Intraflagellar transport 88 is a component of the machinery that carries cargo along cilia. The target here was an amniote sequence of this protein, possibly a single domain, and the binder was an 84-residue minibinder.

Target sequence: MGNIYLKQRNYSKAIKFYRMALDQIPSVHKEMRIKIMQNIGITFIKTGQYSDAINSFEHIMSMAPSLKAGFNLILSCFAIGDREKMKKAFQKLIAVPLEIDEDDKYISPSDDPHTNLLIEAIKNDHLRQMERERKAMAEKYIMTAAKLIAPVIEASFAVGYNWL

Starting binder: SSEEEEEILVAILKLLSLEELTEKLKAAIADDDGDEDEIEELKSVIAGRIYDLLENAEDEEERAEIQETQNEFINIVVDEVVLN

Here is the predicted structure of the unmutated complex.
């Protein structure tokens, strides 16, 4: 329901719904709570409440680092012009582990060699598709973030500021 | 060469106003056959232009106008990168 309000650009109802949902969802459902907290932060971005967005994404990054939360943090810092927060957020973004090494050995072999070859071909094709999608997403987050921060890095370098 | 073509593109984009750059970015994103390299270069040029304009803004009216365009740019980027 909250995602419907966000897509309809009804931001006040979206935030109200998301906060009510967080009150109802037990803390054991960490992934669902993280998704809701991210949507709250995105709504803050869409409404120009960038300081609130920063607080939201800093909290998310402290709990569960992700490319999405790190990117939105950088974007929010860019909006308020906080160069030092942008640098720190970018360092956190590039430190997020990429989940591209999937272990998929759990398909049992059969007695038929042709069946084993087919199973391996299907598994490898599926894994390659998932890996390509994850790499493409990660590249988009990192490259867009790099383009936002580039002027800050270049200005700091020109003044002799030590940047990684 | 591909490097020379990129340099020419960037030089042309730097001649455009911030409003023209923003409209060009929206059009490139909306185009099903849109050039991803152009989209990424537009993001870079717009971000740099906003940075320069805010550094050089001398009064609150000028800063508010730049920030309004920045808000539009940020919403375009969120829609393109995060929500799509």
């Amino acid at each position: 329901m909250g995602n419907i309000y966000l897509k309809q650009r009804n931001y006040s109802k979206a935030i109200k719904f998301y906060r009510m949902a967080l009150d109802q969802i037990p803390s054991v459902h960490k992934e669902m709570r993280i998704k809701i907290m991210q949507n709250i932060g995105i709504t803050f971005i869409k409404t120009g409440q960038y300081s609130d967005a920063i607080n939201s994404f800093e909290h998310i990054m402290s709990m569960a680092p992700s490319l999405k939360a790190g990117f939105n943090l950088i974007l929010s810092c860019f909006a308020i012009g906080d160069r030092e927060k942008m640098k720190k957020a970018f360092q956190k973004l590039i430190a997020v582990p990429l989940e591209i090494d999937e272990d998929d050995k759990y398909i049992s072999p059969s007695d038929d060699p042709h069946t084993n070859l087919l199973i391996e071909a299907i598994k490898n094709d599926h894994l390659r598709q998932m890996e390509r999608e994850r790499k493409a997403m990660a590249e988009k987050y990192i490259m867009t973030a790099a383009k936002l921060i580039a002027p800050v890095i270049e200005a700091s370098f020109a003044v002799g500021y030590n940047w990684l | 060469s591909s490097e020379e073509e990129e340099e020419i593109l960037v030089a042309i984009l730097k001649l455009l106003s911030l409003e023209e750059l923003t409209e060009k970015l929206k059009a490139a994103i909306a185009d099903d056959d849109g050039d991803e390299d152009e989209i990424e270069e537009l993001k870079s040029v717009i971000a740099g232009r906003i940075y320069d304009l805010l550094e050089n803004a001398e009064d609150e009216e000028e800063r508010a106008e730049i920030q309004e365009t920045q808000n539009e740019f940020i919403n375009i980027v969120v829609d393109e990168v995060v929500l799509n």

The site was largely helical. On the target, Phe71, Leu75, Phe78 and Leu148 formed a hydrophobic surface bordered by Tyr50, Thr144 and the basic residues Lys46, Lys140 and Lys147. The binder met it with helices 3 and 4. All structures and effects on binding reported here came from computation, not experiment. Each trial edited the binder and was compared with the parent, the best design up to that point.

## Trial 1: A47W

Binder Ala47, in helix 3, packed against target Phe78 and Leu148. Under A47W, interaction with the target was predicted to be strongly disfavoured. No reliable complex emerged, suggesting that this hydrophobic spot had no room for an indole ring.

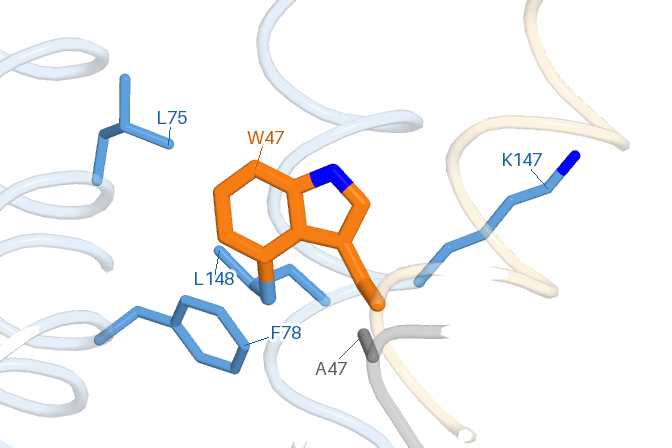
A47W beside target Leu75, Phe78, Lys147 and Leu148, with the old side chain gray, the new one orange and target residues blue. The close-ups each come from a single predicted structure, whose polar contacts are dashed; a bond that most other predictions lack is treated as absent in the text.

## Trial 2: E40Q

Binder Glu40, in helix 3, only grazed target Thr144 and Lys147. With E40Q in place, the binder was predicted to outperform the parent, and the edit was kept. The neutral amide lightly touched the same residues and Met143, contacts too faint to explain the gain.

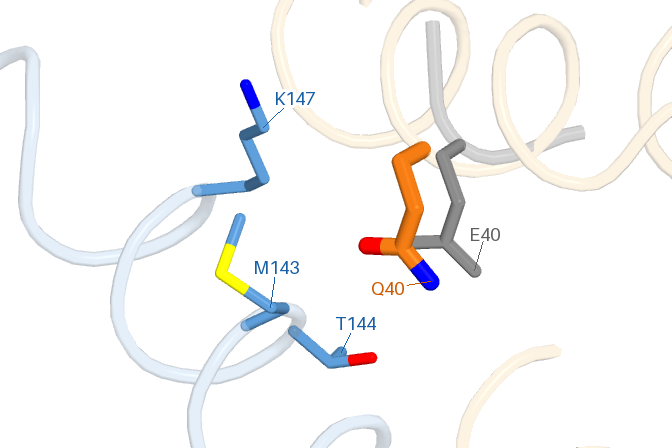
E40Q with target Met143, Thr144 and Lys147.

## Trial 3: E36Y, A47V, I74M and V82H

In binder helix 3, Glu36 brushed target Lys140, and Ala47 lay against Phe78 and Leu148. In helix 4, Ile74 packed against target Tyr50, Leu75, Phe78 and Ala79, and Val82 against Ile42, Lys68 and Phe71. The variant's modelled binding fell far below the parent's.

Val47 and Met74 retained their partners, and Tyr36 made only glancing contacts. His82 hydrogen-bonded to target Lys68 but left Phe71, while binder Glu80 lost its salt bridge to target Lys140. No single edit could be blamed from this trial alone.

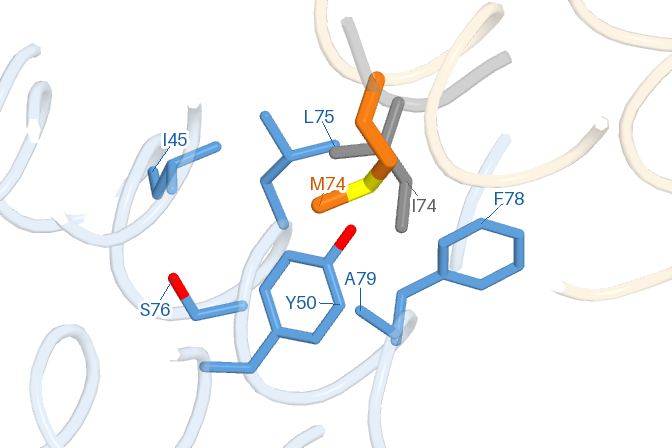
I74M among target Ile45, Tyr50, Leu75, Phe78 and Ala79.

## Trial 4: E80W

Binder Glu80, in helix 4, formed a salt bridge with target Lys140. In predicted binding, the E80W variant was severely impaired. The tryptophan packed against target Phe71, Lys140, Tyr141 and Thr144, the patch that binder Val81 had occupied. The added hydrophobic surface apparently did not make up for the lost charge pair and disturbed packing.

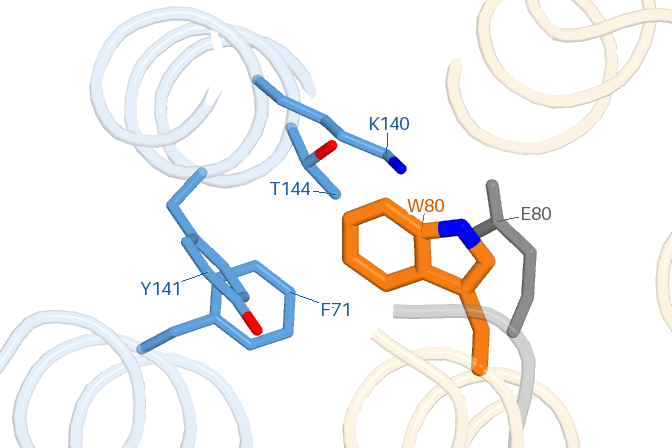
E80W with target Phe71, Lys140, Tyr141 and Thr144.

## Trial 5: E41S, Y51F, Q70D and N71R

In binder helix 3, Glu41 grazed target Lys147, while Tyr51 packed against Phe78, Pro151 and Val152 and hydrogen-bonded to the Leu148 backbone. In helix 4, Gln70 rested on target Phe78 and Ala79, and Asn71 hydrogen-bonded to Tyr50. Under these edits, interaction was predicted to be disfavoured.

Phe51, lacking a hydroxyl, lost the hydrogen bond and shifted from target Phe78 toward Arg83 and Ala155. Ser41 made no lasting contact, Asp70 hardly reached the target, and Arg71 bonded to the target's Thr47 backbone. The changes at 51 and 70 were plausible causes, though neither was isolated here.

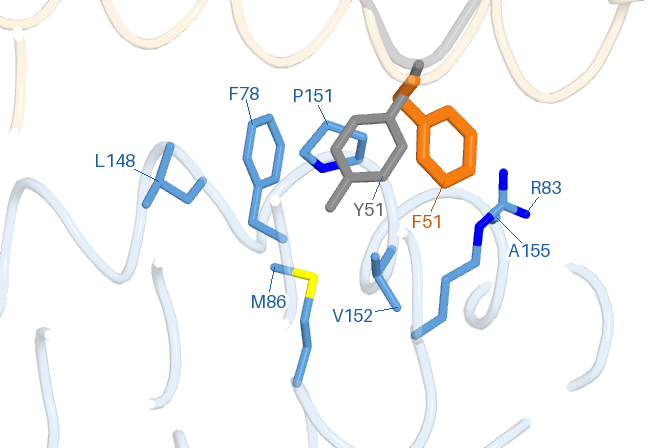
Y51F near target Phe78, Arg83, Leu148, Pro151 and Val152.

## Trial 6: A47K, G48V, Q70S and D79N

Binder Ala47 and Gln70 both packed against target Phe78, Gly48 skimmed Pro151, and Asp79 formed a salt bridge with Lys46. With all four edits in place, the binder was predicted to underperform the parent.

Lys47 still lay against target Phe78 and Leu148, and Val48 met Pro151. Ser70 lost contact, Asn79 reduced the salt bridge to a hydrogen bond, and binder Lys43 and Ser44 left target Thr144 and Lys147. Larger side chains may have displaced helix 3, but the edits' effects could not be separated.

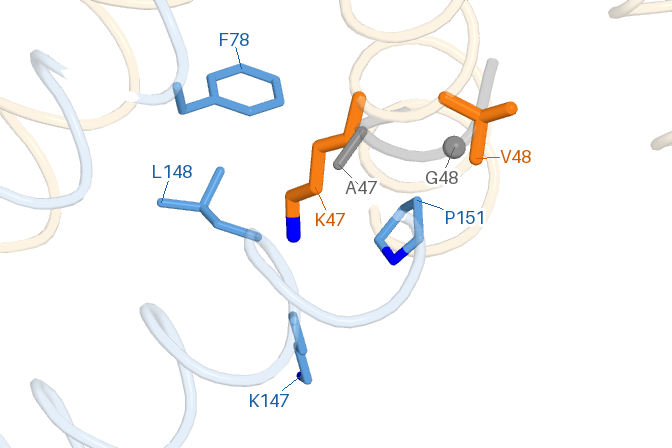
A47K and G48V with target Phe78, Lys147, Leu148 and Pro151.

## Trial 7: V78H

Binder Val78, in helix 4, packed against target Ile45 and Leu75. The V78H variant's computed binding surpassed the parent's, and it became the new parent.

His78 kept only the Leu75 contact. Elsewhere, binder Glu6 and Glu36 gained salt bridges to target Lys147 and Lys140, and Gln40 hydrogen-bonded to Thr144, although some packing was lost. The benefit may therefore have come from a small shift of the whole binder.

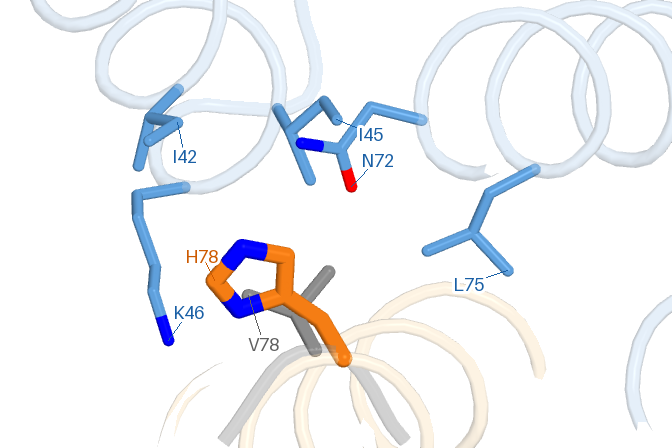
V78H with target Ile42, Ile45, Lys46, Asn72 and Leu75.

## Trial 8: I74M

Binder Ile74 sat among target Tyr50, Leu75, Phe78 and Ala79. In modelled binding, the I74M variant was greatly impaired. Methionine touched the same residues, while binder Asn71 lost its packing against target Tyr50. A long, flexible chain probably fitted less well than a branched one, which may also have contributed in trial 3.

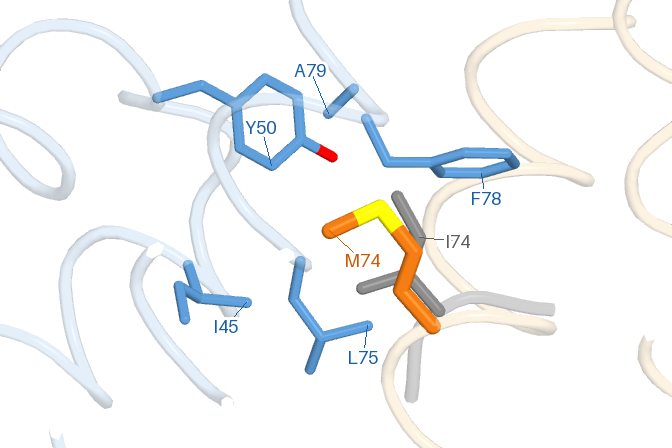
I74M with target Ile45, Tyr50, Leu75, Phe78 and Ala79.

## Trial 9: V81K

Binder Val81, in helix 4, was nestled against target Phe71, Lys140, Tyr141 and Thr144. Under V81K, interaction was predicted to be heavily disfavoured. The lysine found no stable partner, and the salt bridge from binder Glu80 disappeared. A positive charge was probably unsuited to an aromatic patch bordered by a target lysine.

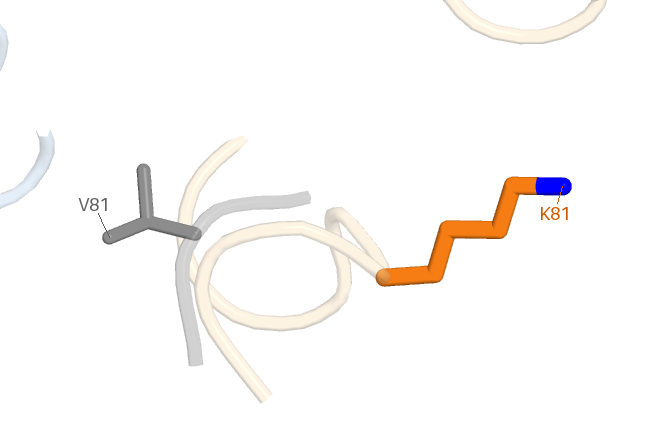
V81K, with the earlier binder superimposed on the new pose and no target residues drawn.

## Trial 10: E80D

Binder Glu80 paired with target Lys140. With E80D in place, the binder was predicted to fall short of the parent. Aspartate preserved the salt bridge and added a backbone hydrogen bond, but binder Glu36 lost its own bridge to that lysine. Side-chain length thus appeared to matter along with charge.

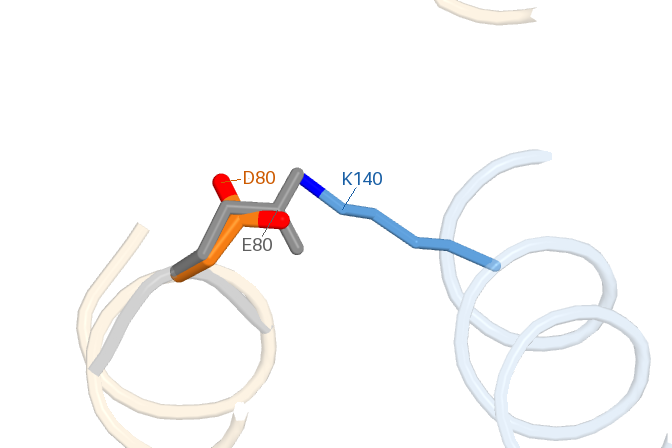
E80D with target Lys140.

## Trial 11: A30G, Q70K, N71Q and I74V

Binder Ala30, in helix 2, made no consistent target contact. Gln70 rested on target Ala79, Asn71 hydrogen-bonded to Tyr50, and Ile74 packed against Tyr50, Leu75, Phe78 and Ala79. The variant's predicted binding exceeded the parent's, and all four edits were carried forward.

Lys70 hydrogen-bonded to the target's Ala79 backbone. Gln71 kept the Tyr50 bond and reached the backbone of target Ile45 and Gly48. Val74 retained Leu75 and Phe78, and Gly30 stayed clear of the target. Longer polar side chains reaching backbone groups offered a plausible explanation, but credit belonged to the set.

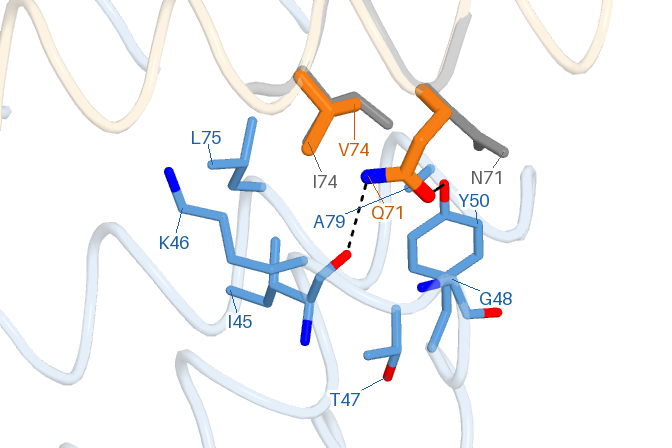
I74V and N71Q with target Ile45, Gly48, Tyr50, Leu75 and Ala79.

## Trial 12: G48V

Binder Gly48, in helix 3, had only marginal contact with target Pro151. In computed binding, the G48V variant was impaired. Valine packed against the proline, but binder Tyr51 lost hydrogen bonds to the backbone of target Ala79 and Gly81. The added bulk may have hindered close approach of the helix, consistent with trial 6.

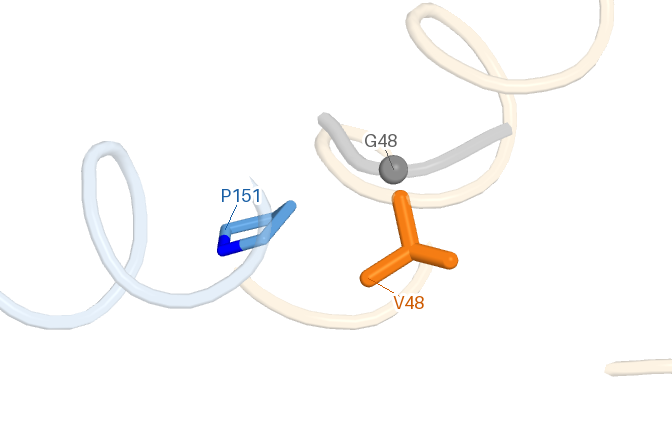
G48V with target Pro151.

## Trial 13: K70D

Binder Lys70 packed against target Ala79 and hydrogen-bonded to its backbone. Under K70D, interaction was predicted to be strongly disfavoured. Aspartate only skimmed target Phe78 and Ala79, and binder Gln40, Ser44 and Tyr51 each lost a hydrogen bond. A short carboxylate cannot donate to a backbone carbonyl, a likely handicap here and in trial 5.

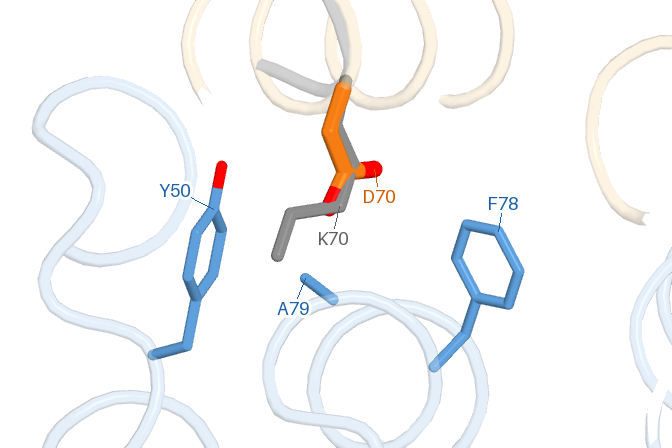
K70D with target Tyr50, Phe78 and Ala79.

## Trial 14: Q40Y

Binder Gln40 hydrogen-bonded to target Thr144 and packed against Lys147. With Q40Y in place, the binder was predicted to roughly match the parent, and the edit was not adopted. The ring lay against target Met143, Thr144 and Lys147. This packing perhaps offset the loss of hydrogen bonds to Thr144 from binder positions 40 and 43.

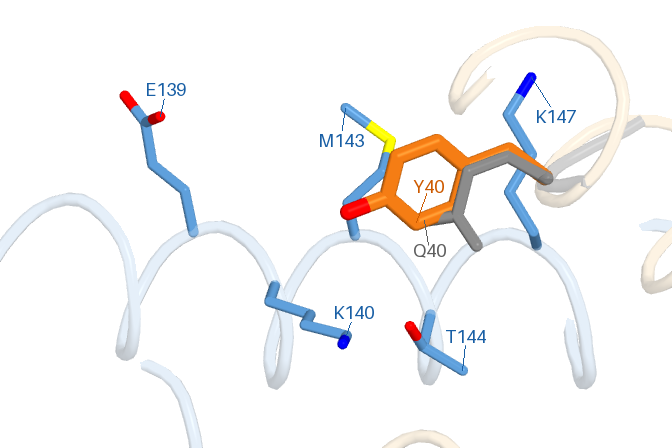
Q40Y with target Met143, Thr144 and Lys147.

## Trial 15: S44M, A47W, V74M and H78Q

Binder Ser44 hydrogen-bonded to the target's Lys147 backbone. Ala47 packed against target Phe78 and Leu148, Val74 against Leu75 and Phe78, and His78 against Ile42, Lys46 and Leu75. The variant's modelled binding lagged far behind the parent's, and its placement on the target was uncertain. Trp47 and Met74 had each been damaging alone in earlier parents, so little could be inferred about the other two edits.

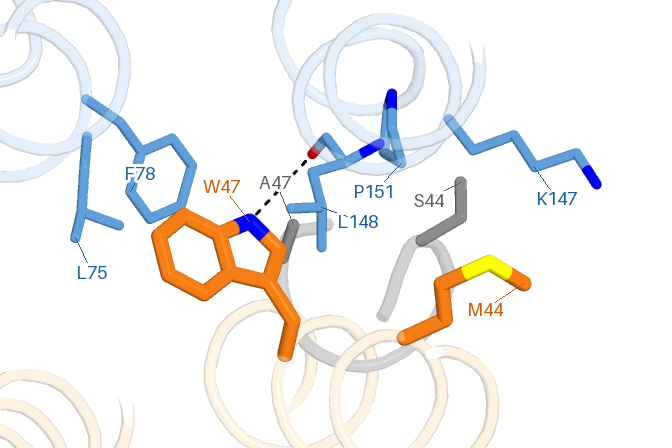
A47W and S44M with target Leu75, Phe78, Lys147, Leu148 and Pro151.

## Trial 16: V74A

Binder Val74 contacted target Leu75 and Phe78. In predicted binding, the V74A variant was severely impaired. No dependable complex was obtained. Alanine presumably left this central spot underfilled, which, with the methionine result, pointed to a need for a medium-sized, branched side chain.

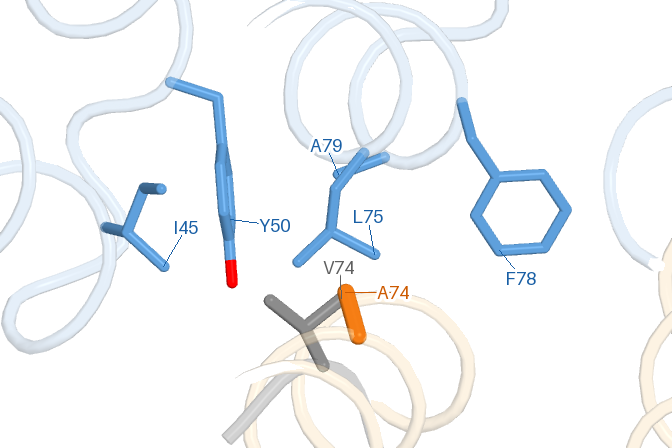
V74A with target Ile45, Tyr50, Leu75, Phe78 and Ala79.

## Trial 17: Q40W

Binder Gln40 engaged target Thr144 and Lys147. Under Q40W, interaction was predicted to be greatly disfavoured. Tryptophan packed against target Met143 and Lys147 but lost Thr144, and binder Tyr51, Val77 and His78 each lost a contact. Since tyrosine had been tolerated, the larger ring may have shifted the binder too far.

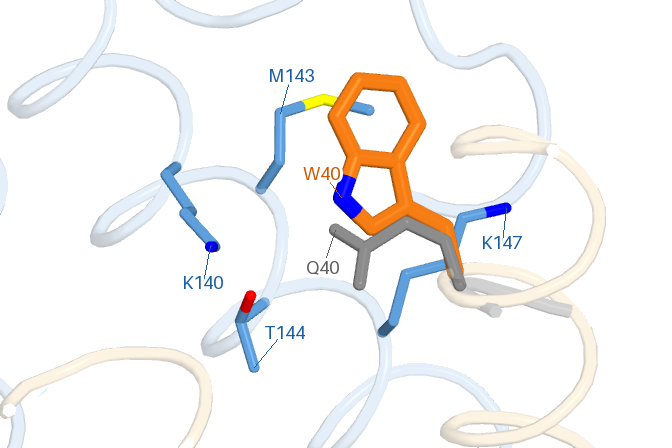
Q40W with target Lys140, Met143, Thr144 and Lys147.

## Trial 18: E41T

Binder Glu41, in helix 3, formed a salt bridge with target Lys147. With E41T in place, the binder was predicted to perform about as well as the parent, which was retained. Threonine made no persistent target contact, suggesting that this peripheral charge pair contributed little.

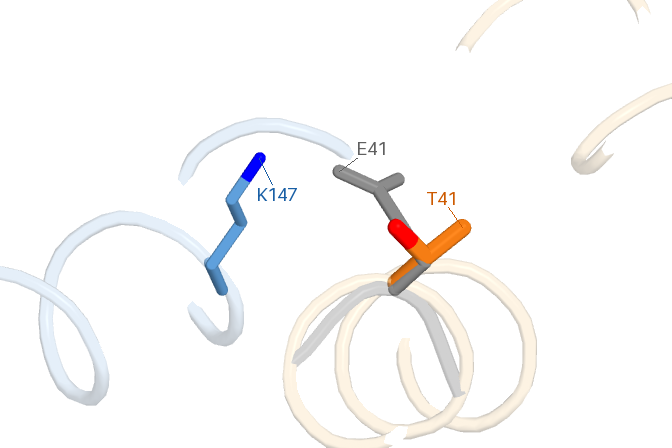
E41T with target Lys147.

## The resulting design

The best design came from trial 11 and carried A30G, E40Q, Q70K, N71Q, I74V and V78H. Its predicted binding was far better than that of the starting binder, and its interface was modelled with confidence.

Final binder: SSEEEEEILVAILKLLSLEELTEKLKAAIGDDDGDEDEIQELKSVIAGRIYDLLENAEDEEERAEIQETKQEFVNIVHDEVVLN

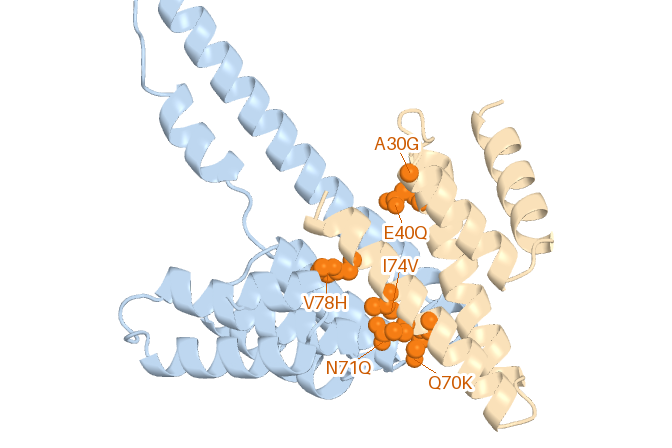
The final complex, with the target pale blue, the binder pale orange and side chains that differ from the start as orange spheres.

## What the predictions favoured

The predictions favoured compact side chains against the target's hydrophobic surface: alanine at binder position 47 facing Phe78 and Leu148, valine or isoleucine at 74 facing Leu75 and Phe78, and valine at 81 facing Phe71 and Tyr141. Glycine was preferred to valine at 48, and histidine to valine at 78. Binder Phe73, Val77 and Val82 completed the packing but were never edited individually.

Around this core, the predictions favoured polar side chains with sufficient reach. Binder Glu80 paired with target Lys140, and Gln40, for which tyrosine could substitute, bonded to Thr144. Binder Tyr51, Lys70 and Gln71 hydrogen-bonded to the target backbone, and Asp79 paired with target Lys46, although of these four only position 70 was tested alone. The salt bridge from binder Glu41 appeared dispensable.

The substitutions to avoid were tryptophan at binder positions 40, 47 or 80, methionine or alanine at 74, lysine at 81, and aspartate at 70 or 80. Added contacts did not reliably improve predicted binding, especially when they came at the expense of existing hydrogen bonds and salt bridges.